# Fitting an antibody to the strands of a DUF2283 protein

How does an antibody grip a stretch of β-strands where greasy methionines and isoleucines sit among polar side chains and exposed backbone? The greasy groups favor burial, while polar groups need hydrogen-bond partners to replace any water they lose. That is the problem posed by this site on a DUF2283 domain-containing protein.

The target sequence: MNDEIKNYEYEDDLDILYINNNPTKQKPISNLVAGNFVIDIGETGKVLGVEIDCASKIFNFPSEQLKNLQTAKVQVMKIGNMLTLGIIITTKMKEHSFQFAIQQESNQTNKIPIASC

The starting antibody Fv: VH: QVQLVESGGGVVRPGRSLRLSCAASGFPFRKAQMNWVRQAPGKGLEWVAYISDTGGTKYYRDSVKGRFTISRDDSKNTLYLQMNSLRTEDTAVYYCARIWEITETPDLDLAEEMVWGLGTTVTVSS VL: DIVMTQSPLSLSVTPGEPASISCRSSQSVKYGGVIALLDWYLQKPGHSPQLLIYLFSNRASGVPDRFSGSGSGTEYTLKISRVEAEDVGVYYCMQNLQSPLTFGQGTKLEIK

Co-folded model of the target and the binder:
């Protein structure tokens, strides 16, 4: 298991998970909002981090486990007008993988989970 | 309508040659990477060859390398597979396929990139 | 080459019952260590392959929501929550991380 330094922050009162992917400390210049996801983008087009609103419902995961993640990783991949967000979180040595595809020129939202909290 | 139609299959003796064609329509062929995939009777899918959108990169499965040549003619929206020195184990239905690869087609909608032709049958027997 | 190994290679399912097909890769199929580049195809009898699931868990256009993809590490699963007669055929996983593109051996699904 990759035991990286804590690069996440979970606000349990608000059910908001933030995963940082900015080891070079690049300055954010814009963001992309898709459903419950806010994706921070830096000057080079790199994804610097992802905020997940209503995270326990998005992942179908008890909030107690989100407070105690062992690792959190995020990756974004862009192909044309499609953006794929990948997230891996580890709890109690069990790995959980999530992938969501976003077609930026489409009003299709069935590929992006949406939750109210 | 996105469509791929193969032709050029037939029955030939071992050691002979065939040229398969795949006519493309309904998408910008010159921007698409293309593949040939085959399926022997009663068997699974087996990738055969790949060509990049520019035609500058080509890959082949080991068992056909040196015998098969993939090529494209963007002015005719056509993909080709030249098959030389055919063997009985080359007997299969041959599909042309537009299968996206993450690094080479950034301008296309993914949902419209995945298309397979109807196939053309190649039989190599005495 | 990345070897894709499916199991089972065939299954018979009573209509309305679930089905599960696994696919294991011999090495990582993950872009950036996170995003699995793994697709599932269905080949119905007498037809060419058709895309069911792309990029691990995304259903292709027109695919019913009873089909779902999941996985972790190098193991991936296609699930059908309730099998219908139209689901008969051979299912293939495919990795799209690196050339050559490689397929699993196929899983034949039949109705009892």

Every structure here is a prediction, and changes in binding are computed from those modelled interfaces rather than measured. Numbering runs sequentially along each chain, not by an antibody scheme. Each mutant is built on, and compared with, the template, meaning the best design so far.

At the start, the heavy-chain loop CDR-H3 covers target Met77, Ile79 and Met82. The light-chain loops CDR-L1 and CDR-L2 share that patch and also hydrogen-bond to target Gln99.

## The loops around target Met77 and Ile79

What happens when heavy-chain Pro106 goes to His, light-chain Ala36 to Tyr and light-chain Leu55 to Tyr? The combination is predicted to be very harmful. In the template, Pro106 grazes target Ile79 and Gly80, Leu55 rests on target Met77 and Met82, and the backbones of Ala36 and Leu55 both bond to target Gln99. The mutant has no reliable pose. Two new rings may crowd that glutamine, but no single swap can be blamed.

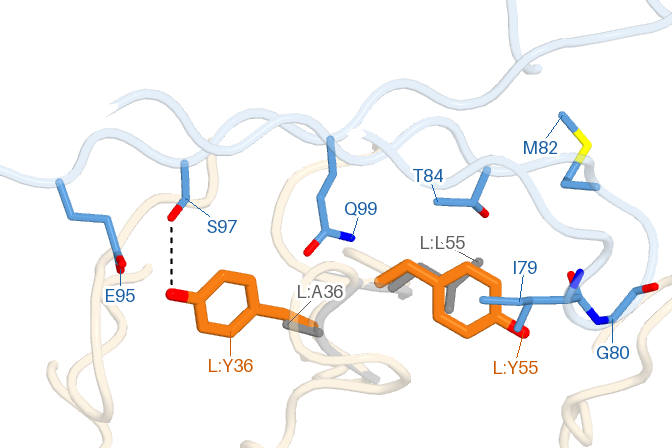
Light-chain Leu55 to Tyr and Ala36 to Tyr, with old side chains gray, new ones orange, and target residues including Met82 and Gln99 blue. Throughout, dashed lines are the polar contacts of just the one model drawn; the description keeps to bonds found in a majority of the models.

What about trimming heavy-chain Ile102 to Val? This CDR-H3 swap is predicted to be harmful. Isoleucine spans target Met77 and Ile79, whereas valine, one carbon smaller, reaches only Met77. Light-chain Ser57 and Asn58 also lose their hydrogen bonds to the target backbone, so the cost may extend beyond local packing.

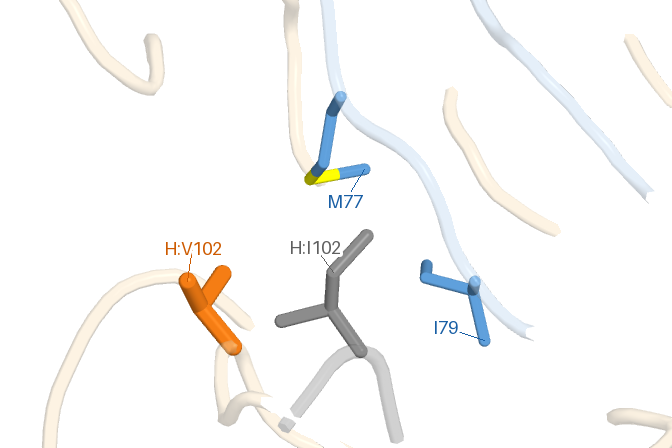
Heavy-chain Ile102 to Val beside target Met77 and Ile79.

Does changing light-chain Leu37 to Ile, in CDR-L1, matter? It is predicted to be helpful, and this mutant becomes the template. Both isomers lie against target Met77, so the contacts do not explain the gain. Branching closer to the backbone may steady the loop.

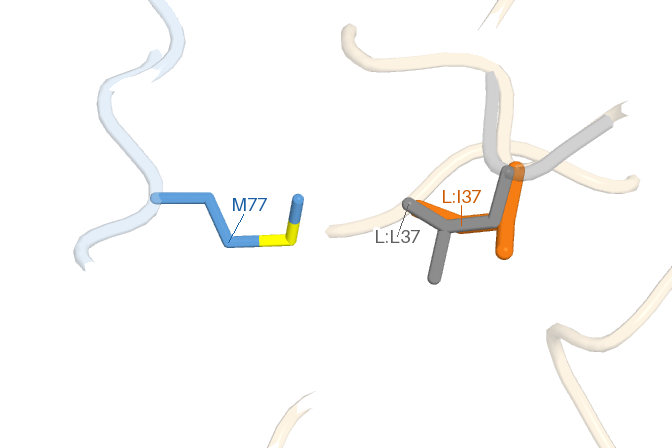
Light-chain Leu37 to Ile next to target Met77.

How does heavy-chain Thr105 to Met fare? The swap is predicted to be harmful. In the current template, this CDR-H3 threonine touches target Ile79 and hydrogen-bonds to the backbone of target Gly80. Methionine, longer and without a hydroxyl, gives up both for contact with target Met77, apparently a poor trade.

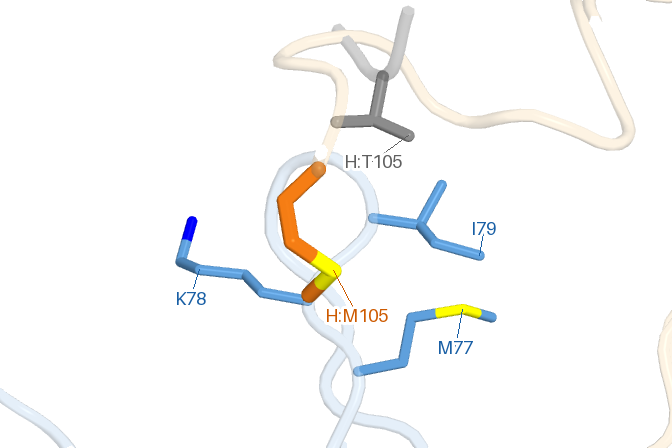
Heavy-chain Thr105 to Met near target Met77, Lys78 and Ile79, with the old binder laid onto the new pose.

## The light chain along target Ser97 and Gln99

What does light-chain Ala36 to Pro do in CDR-L1? It is predicted to be very harmful. Alanine's backbone hydrogen-bonds to target Gln99, while the mutant cannot be placed on the target with confidence. Proline lacks an amide hydrogen and restricts the backbone, and either property could disrupt that bond.

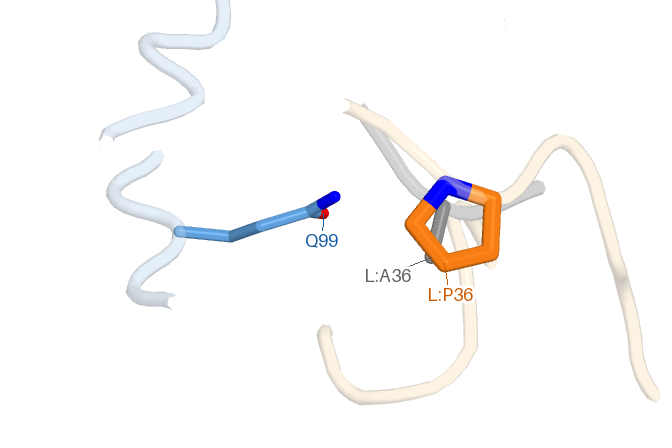
Light-chain Ala36 to Pro with target Gln99.

And in CDR-L2, light-chain Phe56 to Leu together with Asn58 to Ser? The pair is predicted to be helpful, and both swaps enter the template. Leucine covers target Ser97 and Gln99 as phenylalanine does, and position 58 still only brushes target Ala101.

The differences lie elsewhere. Light-chain Gly71 gains a backbone-to-backbone hydrogen bond with target Ser97, while light-chain Gly73 loses its bond to target Glu95. Heavy-chain Pro106 and Leu110 settle against target Ile79. The smaller side chains may let the antibody seat differently.

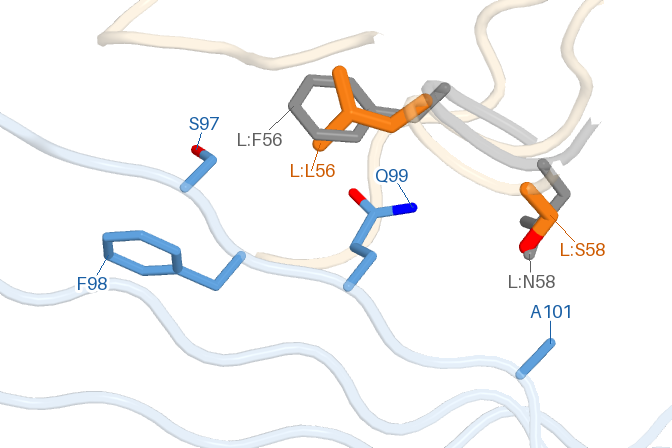
Light-chain Phe56 to Leu and Asn58 to Ser along target Ser97, Phe98, Gln99 and Ala101.

What if light-chain Leu56 returns to Phe while Ser58 stays? The reversal is predicted to be harmful, which shows that leucine itself contributes. Contact with target Ser97 and Gln99 persists, but light-chain Gly71 loses its bond to Ser97 as Gly73 regains its bond to target Glu95. The larger ring plausibly hinders the backbone pairing at Ser97.

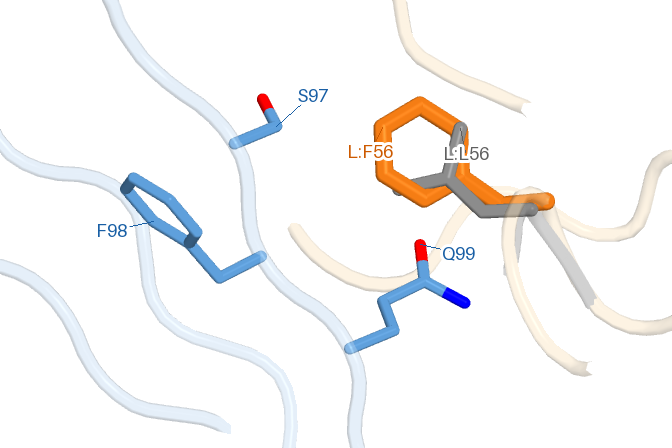
Light-chain Leu56 to Phe beside target Ser97, Phe98 and Gln99.

## Where the two chains meet target Ile79 and Met82

How do heavy-chain Ile102 to Ala, light-chain Tyr54 to Thr and light-chain Leu55 to Arg work together? They are predicted to be harmful. Alanine hardly reaches target Met77, and threonine drops the framework tyrosine's contact with target Met82. Arginine keeps the backbone bond to target Gln99 but trades Met77 for target Ile79 and Thr84, hydrogen-bonding to the latter.

Heavy-chain Asp109 gains a salt bridge to target Lys78, while heavy-chain Pro106 and Leu110 lose hydrophobic contacts. The new polar bonds seem not to repay the lost packing.

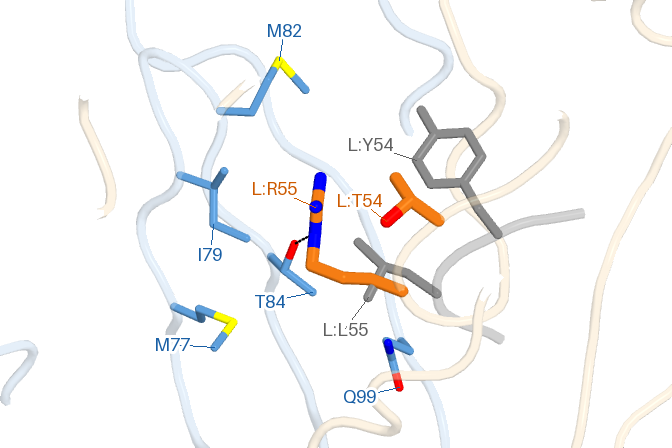
Light-chain Leu55 to Arg and Tyr54 to Thr among target Met77, Ile79, Met82, Thr84 and Gln99.

What comes of light-chain Leu55 to Ile, Leu56 to Thr and Arg59 to Gln, all in CDR-L2? This mutant is predicted to be very harmful. Position 55 moves from target Met77 to Ile79 and Thr84, keeping its backbone bond. Thr56 lets go of target Ser97 and Gln99, and Gln59 just skims target Asn110, where arginine has no stable contact. The pose shifts, and heavy-chain Leu110 leaves target Ile79 and Met82. Lost packing probably matters, though the swaps cannot be separated.

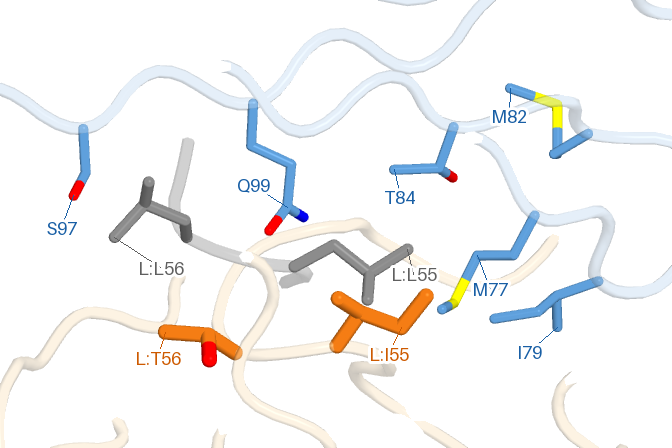
Light-chain Leu55 to Ile and Leu56 to Thr with target residues including Ile79, Thr84, Ser97 and Gln99.

Over in CDR-H3, what about heavy-chain Trp100 to Leu, Glu101 to Gly and Thr105 to Ser? The trio is predicted to be helpful and becomes the template. Leucine keeps tryptophan's contact with target Ile79. Glu101 and Thr105 have no stable target contact by this stage, whereas Gly101 grazes Ile79 and Ser105 grazes target Gly80 and Asn81.

Light-chain Leu55 picks up Ile79, but heavy-chain Ile102 and Pro106 and light-chain Tyr31 each lose a contact. The contacts thus offer no clear explanation, although a slimmer loop may fit with less strain.

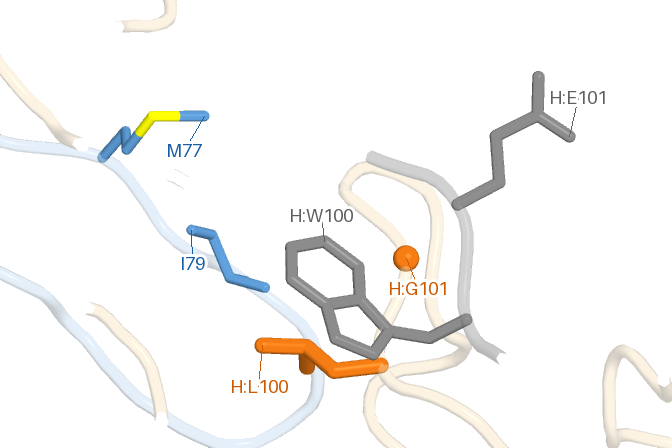
Heavy-chain Trp100 to Leu and Glu101 to Gly near target Met77 and Ile79.

How does the same loop take heavy-chain Pro106 to Gly? The swap is predicted to be very harmful. Proline only skims target Lys78, Gly80 and Asn81, and glycine is similarly light on target Ile79 and Gly80. Yet the pose shifts, with heavy-chain Ile102 replacing light-chain Leu55 on Ile79. Proline's rigid ring probably holds a loop shape that flexible glycine cannot.

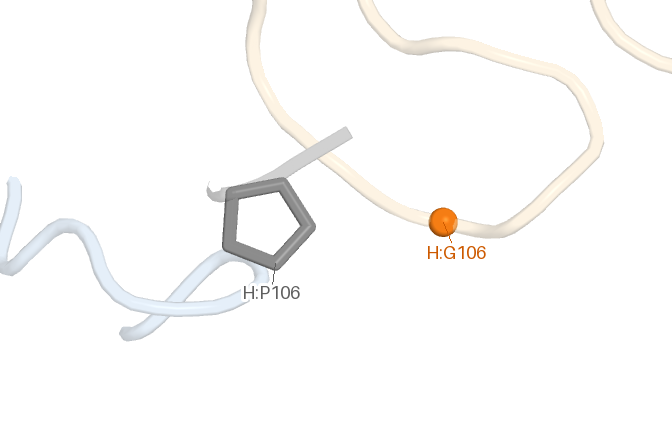
Heavy-chain Pro106 to Gly, with the old binder laid onto the new pose.

## CDR-L1 and the rim of the site

What follows from light-chain Tyr31 to Met with Gly32 to Ser? Together they are predicted to be very harmful. In the template, the tyrosine lies on target Met77 and the glycine brushes target Gln75. No dependable pose emerges for the mutant. The loop may need the flat ring, glycine's backbone freedom, or both.

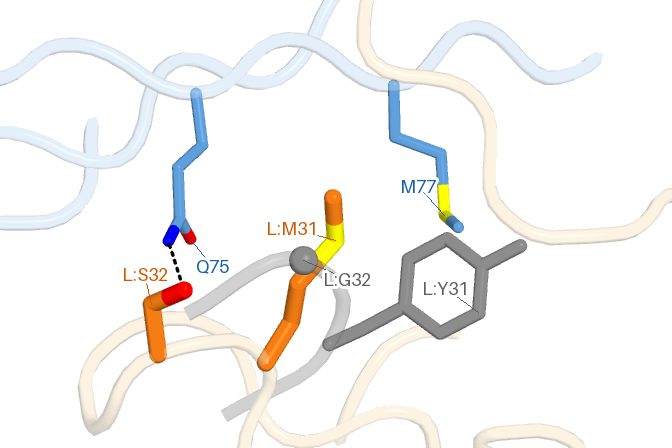
Light-chain Tyr31 to Met and Gly32 to Ser beside target Gln75 and Met77.

What about heavy-chain Ile102 to Trp, light-chain Lys30 to Ile and light-chain Ser61 to Thr, across three loops? This set is predicted to be very harmful too. Lys30 lies against target Ile88 and forms a salt bridge with target Glu95, while Ile102 and Ser61 only graze target Ile79 and Gln108, respectively. Losing the charge or adding tryptophan's bulk could be responsible, but the mutant's pose is too uncertain to tell.

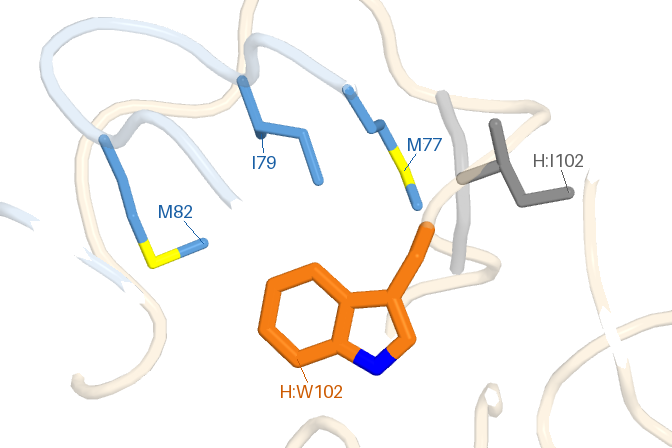
Heavy-chain Ile102 to Trp near target Met77, Ile79 and Met82.

## The framework beside CDR-L2

What does light-chain Tyr54 to His do? Though both residues are aromatic, the swap is predicted to be very harmful. Tyrosine rests against target Met82, whereas the smaller, more polar histidine makes no lasting contact. Threonine loses the same contact in the earlier mutant, suggesting that this methionine favors a broad ring.

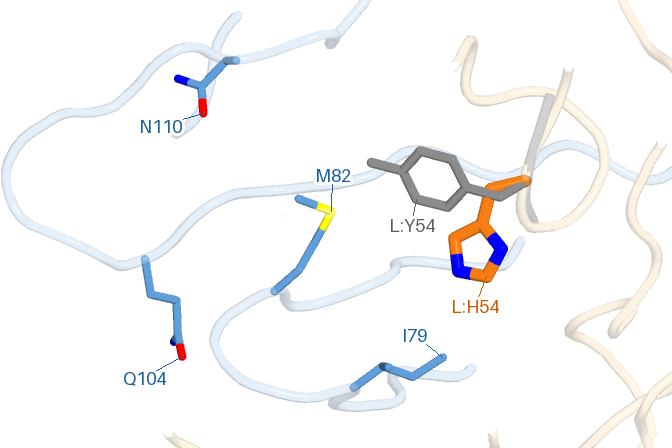
Light-chain Tyr54 to His with target Ile79, Met82, Gln104 and Asn110.

And light-chain Leu55 to Tyr, this time alone? It is predicted to be harmful. Tyrosine keeps leucine's contacts with target Ile79 and Met82 and the backbone bond to target Gln99, and adds target Met77 and Thr84. Packing grows elsewhere too, so the contacts do not explain the loss. Perhaps the ring brings strain or buries its hydroxyl without a partner.

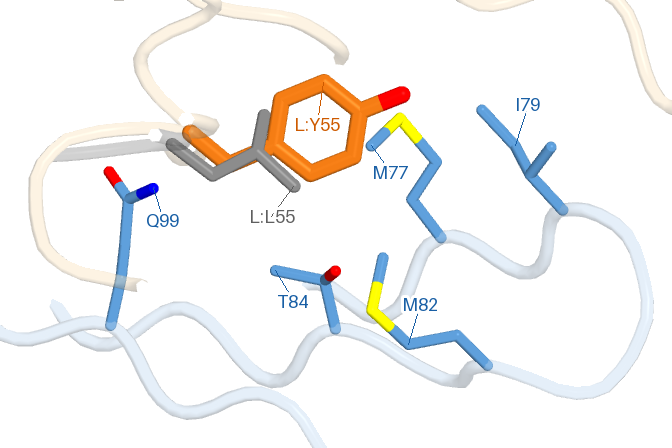
Light-chain Leu55 to Tyr among target Met77, Ile79, Met82, Thr84 and Gln99.

## The interface as a whole

The best design carries heavy-chain Trp100 to Leu, Glu101 to Gly and Thr105 to Ser, plus light-chain Leu37 to Ile, Phe56 to Leu and Asn58 to Ser. It is predicted to bind far better than the starting antibody.

Its sequence: VH: QVQLVESGGGVVRPGRSLRLSCAASGFPFRKAQMNWVRQAPGKGLEWVAYISDTGGTKYYRDSVKGRFTISRDDSKNTLYLQMNSLRTEDTAVYYCARILGITESPDLDLAEEMVWGLGTTVTVSS VL: DIVMTQSPLSLSVTPGEPASISCRSSQSVKYGGVIAILDWYLQKPGHSPQLLIYLLSSRASGVPDRFSGSGSGTEYTLKISRVEAEDVGVYYCMQNLQSPLTFGQGTKLEIK

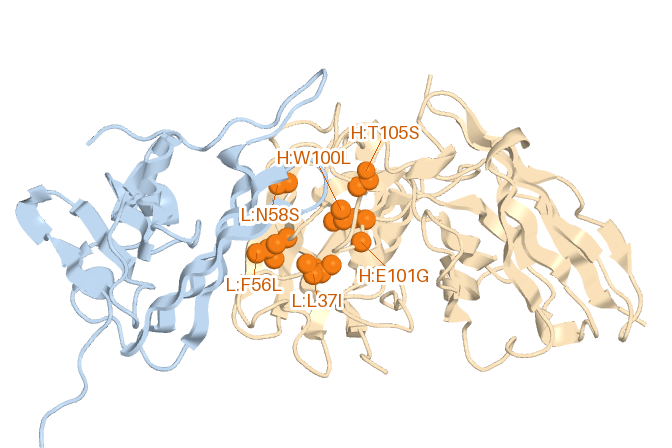
The whole final complex, with the target pale blue, the binder pale orange and side chains that differ from the start as orange spheres.

The predictions favor medium-sized hydrophobic side chains over target Ile79 and Met82, supplied by heavy-chain Leu100 and Leu110 and light-chain Leu55. Aromatic rings meet the target's methionines, with light-chain Tyr31 on Met77 and Tyr54 on Met82. Light-chain Val34 and Ile35 cover the strands around target Gln75 and Gly86. Isoleucine is preferred to leucine at light-chain position 37, and leucine to phenylalanine at 56.

On the polar side, the favored design bonds to target Gln99 through light-chain Ala36, Leu55 and Ser57. It pairs light-chain Gly71 and Gly73 with the backbone of target Ser97 and Glu95, and offers Glu95 the positive charge of light-chain Lys30.

The predictions argue against proline at light-chain position 36, histidine at 54 and tyrosine at 55, and against methionine at heavy-chain position 105 or glycine in place of Pro106. Overall, they favor preserved loop shapes and snug packing over added bulk.